Redesigning a minibinder against SsrA-binding protein

The target is SsrA-binding protein from Bacteroidota: MSILNRKARFRYDFIEYYIAGIQLFGTEVKSIRQNKANIMESFCQMKHGELYSINMYIAEYKFGTNWNHSSRRERKLLLKKKELMKINKKLKNTGLTLIPIELFFNDKGYIKMKIALAKGKKIYDKRESLRKKDFLREVKRSLKFKNRI

The starting design is a 94-residue minibinder: SISRAEFERKINEILADPDNADLGDVLAVAQYAVDFALDDDDFKVELDEYIDEMEGRSDDLPFQLLYYMLKFIVHTDEEARARAREVVAEIAAQ

Predicted structure:
Amino acid sequence: MSILNRKARFRYDFIEYYIAGIQLFGTEVKSIRQNKANIMESFCQMKHGELYSINMYIAEYKFGTNWNHSSRRERKLLLKKKELMKINKKLKNTGLTLIPIELFFNDKGYIKMKIALAKGKKIYDKRESLRKKDFLREVKRSLKFKNRI
Amino acid sequence: SISRAEFERKINEILADPDNADLGDVLAVAQYAVDFALDDDDFKVELDEYIDEMEGRSDDLPFQLLYYMLKFIVHTDEEARARAREVVAEIAAQ
Repeated sequence: MSILNRKARFRYDFIEYYIAGIQLFGTEVKSIRQNKANIMESFCQMKHGELYSINMYIAEYKFGTNWNHSSRRERKLLLKKKELMKINKKLKNTGLTLIPIELFFNDKGYIKMKIALAKGKKIYDKRESLRKKDFLREVKRSLKFKNRI
Repeated sequence: SISRAEFERKINEILADPDNADLGDVLAVAQYAVDFALDDDDFKVELDEYIDEMEGRSDDLPFQLLYYMLKFIVHTDEEARARAREVVAEIAAQ
């Protein structure tokens, strides 16, 4: 079971991937097991030498006790010091960001986050749009002509 | 182009009975996707979810055509476009 950032592939070109641990409360783990989380609007940010997920949504757990987590709280990501240093250096490049790709359970049952160093895609709409519209016309024409003869 | 409600009804009918997909409905659904997905990331996500559900569900030619056309429309998958052309040729040969 995993929770995917399906939007990321439409917005970014991915350069390099990392697997991070994530600090979670028990109520958050339970909500993720129920597939009640959304990472499509989240991003990663370095703060004081540590890496955090920002704006990641994990639903409050319905059967929680007197306490529940805040749905969109910042959550610390757990990486090796060497990886953090590498990421920090690469994020100094203009136009690079770090994007959550997948939230998943590993073989040992721990929740991990696949993250990607990414560059924003240039918006490309008119020429690509015309190519896809032309293809649809091609398909319709091919089926119509064959059906008539 | 069909309405949003007609799009949802037709694509869900196709998914409910993949081996008997109506070719007209396939083309109508694909036209709607071309008309509305190219500048709408939320709709692309919806279509991507449909694509995942369709994978491996049927070898029926109209169903395969929709599958490959959506992959080209949503992901700009050039191999899927080539596969869609092959499926069109097979349909036309029947």

All structures and changes in binding described here come from prediction, not measurement.

The first trial, H75Y, is predicted to bind more tightly than the starting design. Tyrosine lies against target R9 and F10 just as histidine did, and binder D48 now touches F10 too. The larger ring probably covers the phenylalanine and the arginine's stem better. This design becomes the running best.

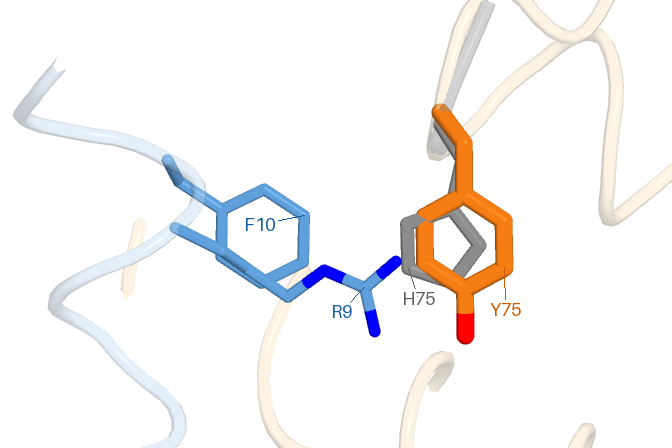
H75Y beside target R9 and F10, with the old side chain gray, the new one orange and target residues blue. Throughout, dashed lines are the polar contacts of just the one model drawn; the discussion ignores those that don't recur across predictions.

With V45D+T76G+V88L, the design is far less likely to bind, by the model. Aspartate 45 gives up valine's packing on target R6 and K7, and glycine 76 loses threonine's hydrogen bond and packing with target K132. Leucine 88 still meets target V139 and L143. The binder's salt bridges to K7 and R11 also go, as does its K44 contact with F10. The losses at 45 and 76 look the likelier causes, though no swap is tested alone.

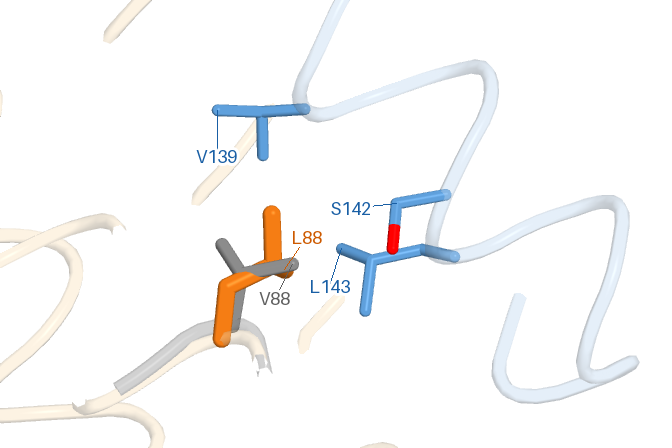
V88L near target V139, S142 and L143, with the old binder overlaid on the new pose.

K44M+V45W+V88S is predicted to bind much worse. Methionine 44 stays on target F10, but the bulky tryptophan at 45 lies against target K7 and M40 and leaves R6, which binder E49 also stops touching. Serine 88 keeps target L143 and loses V139. Valine may simply be a good size at both 45 and 88, but the three effects cannot be separated.

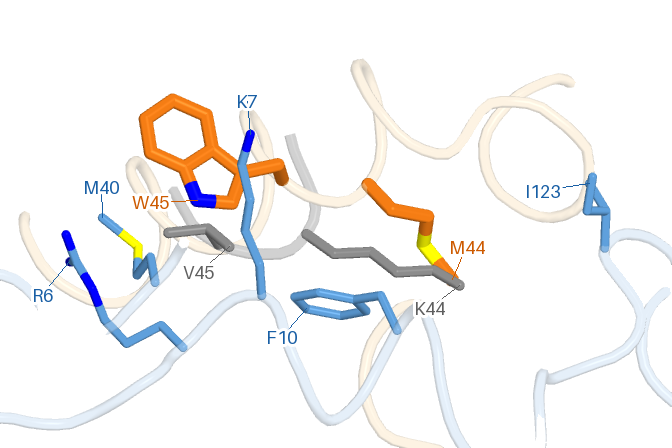
V45W and K44M with target R6, K7, F10, M40 and I123.

The calculation disfavors D52N+Y75F+R85N. Asparagine 52 drops the salt bridge to target R6, while asparagine 85 drops the one to target E138 and only grazes F135. Phenylalanine 75 keeps tyrosine's partners, R9 and F10. The lost charge pairs are a plausible explanation, although the missing hydroxyl at 75 could also contribute.

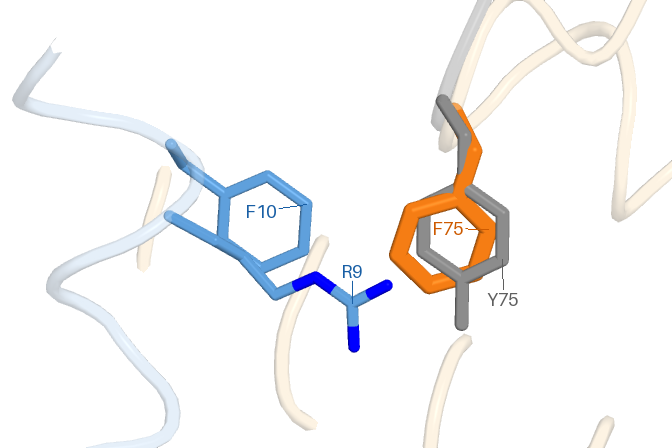
Y75F next to target R9 and F10.

G24D makes essentially no difference to predicted binding. Neither glycine nor aspartate at this spot in the binder's second helix holds a lasting contact with the target, so the new charge has no evident partner. The running best still carries H75Y alone.

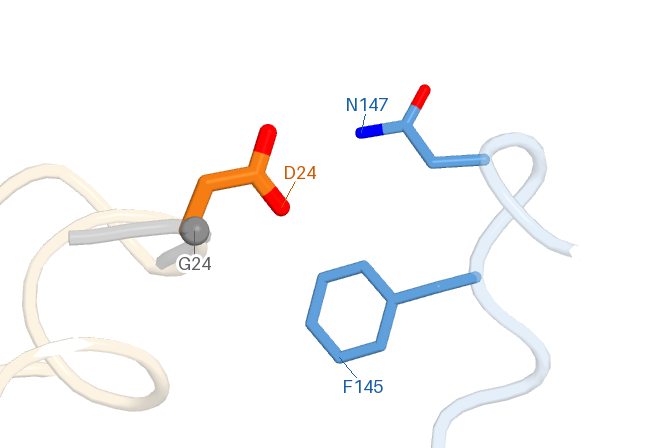
G24D, shown with target F145 and N147.

The next trial, D41L+T76Y+A92E, is predicted to bind better. Leucine 41 trades a salt bridge with target R11 for packing against K7, F10 and R11. Long basic side chains have greasy stems, and together with F10 these can seat a leucine. Threonine 76 touched only target K132, whereas tyrosine spreads across E128, R131 and K132 and hydrogen-bonds to R131. Position 92 shifts from target K146 to S142. The broader packing at 41 and 76 is an appealing explanation, but the credit belongs to the set, and all three swaps enter the running best.

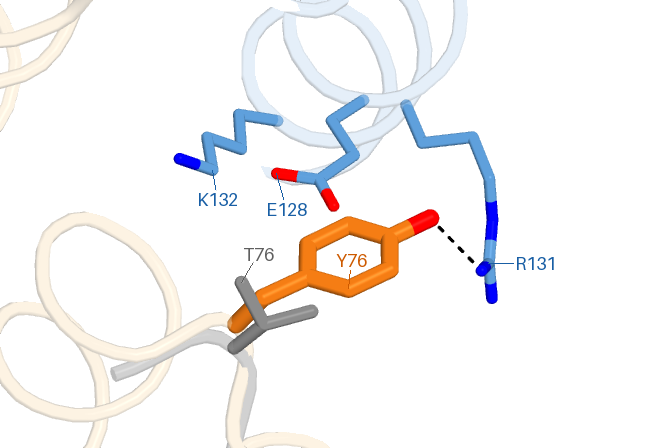
T76Y among target E128, R131 and K132.

Predicted binding is much weaker with L41M+D42R+D52T. Methionine 41 keeps target K7 and F10 but lets go of R11. Arginine 42 loses aspartate's salt bridge to K7 and brings positive charge to an already basic patch. Threonine 52 makes a hydrogen bond to target R6 in place of a salt bridge, and binder E49 loses its bridge to R6 too. Stripping acids from this helix probably accounts for much of the drop.

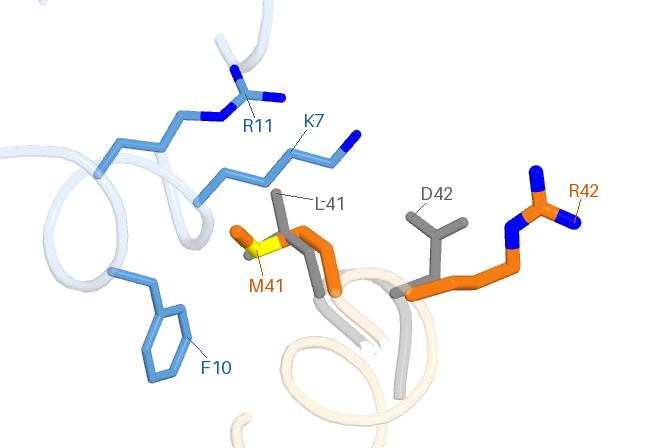
L41M and D42R with target K7, F10 and R11.

R81M is neither favored nor disfavored by the calculation. The binder's arginine rested on target F135, close to the like charge of target R131. Methionine packs against both and removes that apparent repulsion, so the contacts alone do not explain the lack of gain.

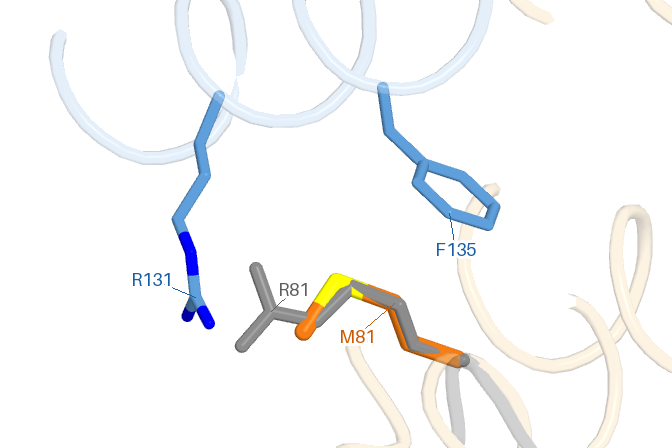
R81M beside target R131 and F135.

R81W also leaves predicted binding about where it was. Tryptophan rests on target F135 as arginine and methionine did. Three quite different side chains serve equally well, suggesting that this position is tolerant and its charge matters little. The running best keeps arginine.

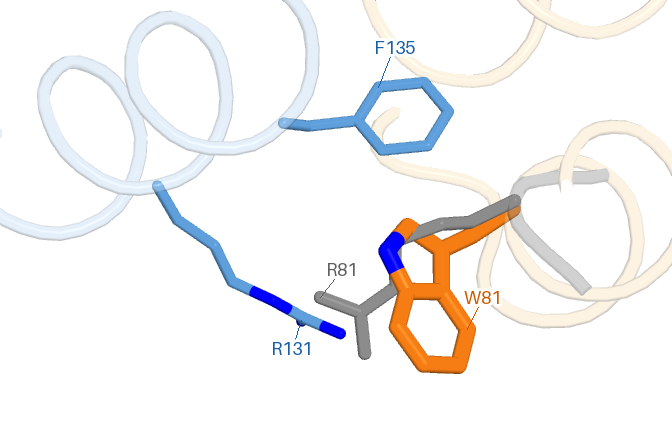
R81W beside target R131 and F135.

With M69N, the design is about as likely to bind as before, by the model. Methionine packed against target F135, L136 and V139, which the shorter, polar asparagine only brushes. Binder A30 and L65 pick up contacts with L136 and V139 respectively, which may compensate. The swap is not kept.

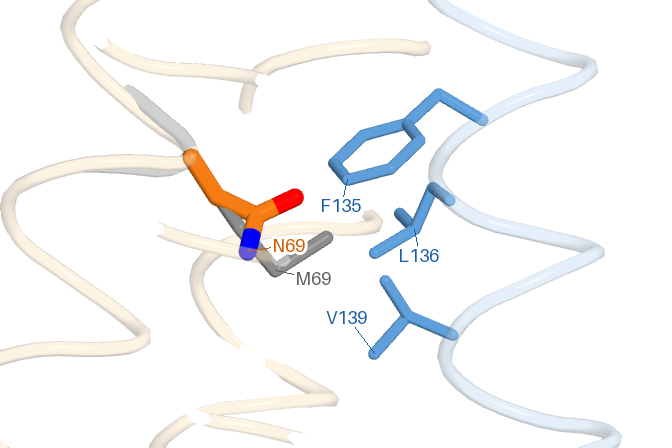
M69N facing target F135, L136 and V139.

A30L+R85I+E92D is predicted to bind about as well as the running best. Leucine 30 settles on target L136, which alanine hardly reached. Isoleucine 85 exchanges the salt bridge to target E138 for packing on F135. Aspartate 92 hydrogen-bonds to target S142, where glutamate only packed, and adds packing and a backbone hydrogen bond with K146. Gains and losses may cancel, or each may be small; none of these swaps is carried forward.

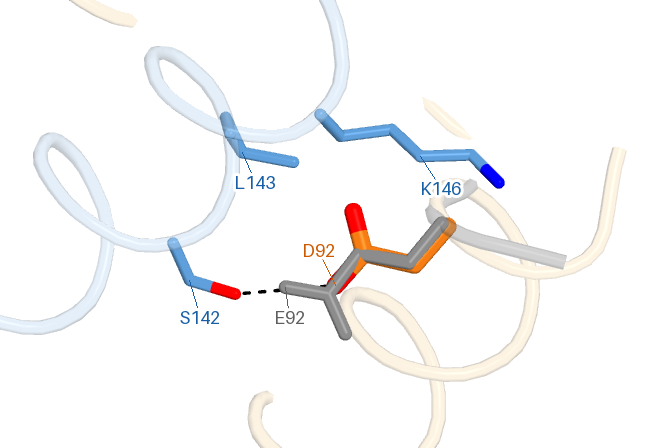
E92D near target S142, L143 and K146.

Y75Q is strongly disfavored by the calculation. Glutamine loses target F10 and scarcely reaches R9, and the neighboring binder Y76 loses its hold on target R131. Histidine, tyrosine and phenylalanine all packed on both R9 and F10, so a flat ring seems to be what this site needs.

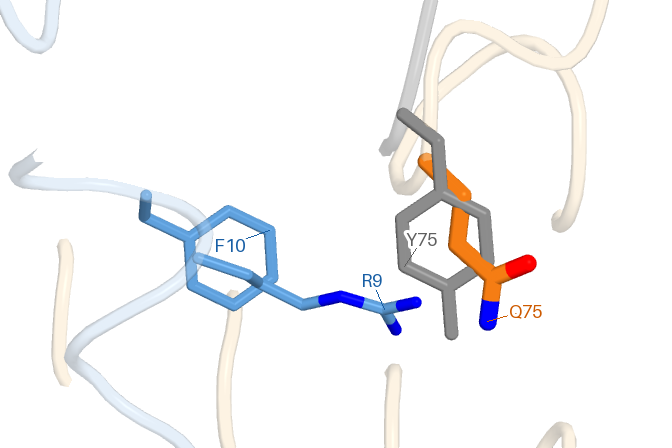
Y75Q with target R9 and F10.

F72D is predicted to bind more weakly. Phenylalanine lay against target K132 and F135. Aspartate instead makes a salt bridge to R131 and a backbone hydrogen bond to K132, while binder Y76 loses its hydrogen bond to R131. The new polar contacts apparently fail to repay the lost aromatic packing, even on this basic surface.

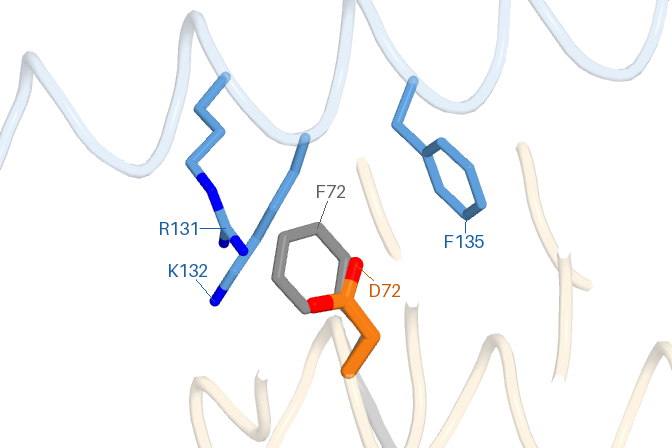
F72D among target R131, K132 and F135.

D52Q makes the design far less likely to bind, by the model. Aspartate's salt bridge to target R6 vanishes, and glutamine finds no stable replacement. This single swap isolates a position where asparagine and threonine also appeared in disfavored designs. All three are neutral, which points to the negative charge as the important feature.

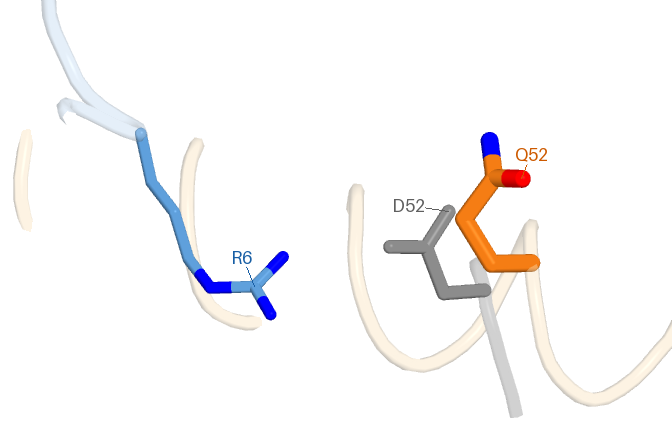
D52Q next to target R6.

K44L is predicted to bind more tightly. Both residues pack on target F10, and binder L38 loses its contact with target S129, so the contacts give no direct reason. Leucine plausibly offers the ring a better nonpolar surface while removing a positive charge near the target's basic patch. Methionine might do likewise, but it was tried only alongside two other swaps. K44L joins the running best.

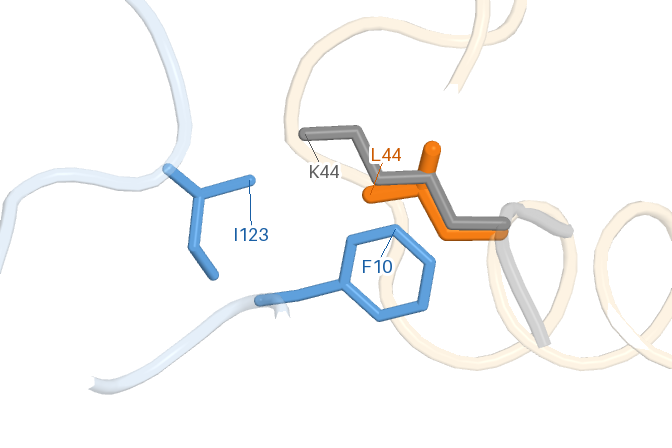
K44L with target F10 and I123.

The best design overall carries D41L+K44L+H75Y+T76Y+A92E and is predicted to bind far better than the start, with a confidently modelled interface. Its sequence is: SISRAEFERKINEILADPDNADLGDVLAVAQYAVDFALDDLDFLVELDEYIDEMEGRSDDLPFQLLYYMLKFIVYYDEEARARAREVVAEIEAQ

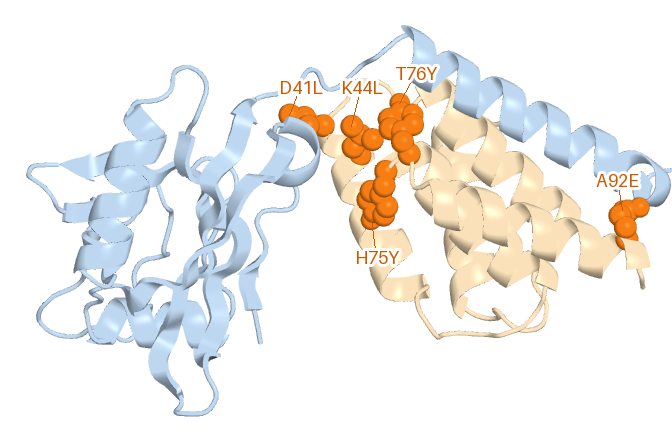
The final complex, with the target pale blue, the binder pale orange and the side chains that differ from the start as orange spheres.

The predictions favor a binder that surrounds target F10 with nonpolar and aromatic side chains: leucine at 44, tyrosine at 75 and, as part of a favored set, leucine at 41. The basic residues around that ring call for acids, most clearly D52 against R6, with binder D42, D48 and E49 also pairing with K7, R9 and R6. Along the target helix that starts at E128, the model favors keeping binder F72 on K132 and F135. Binder Y76, from the same set as L41, covers E128 and K132, and binder L23, L27, V34, V88 and I91 extend the packing across L136, V139 and L143.

Binder positions 24, 69 and 81 tolerate the swaps tried without predicted gain. The calculation argues against neutralizing D52 or replacing the rings at 72 and 75 with smaller polar groups. Less certainly, since these swaps came in combinations, it also argues against arginine at 42, glycine at 76 and the replacements tried for the valines at 45 and 88.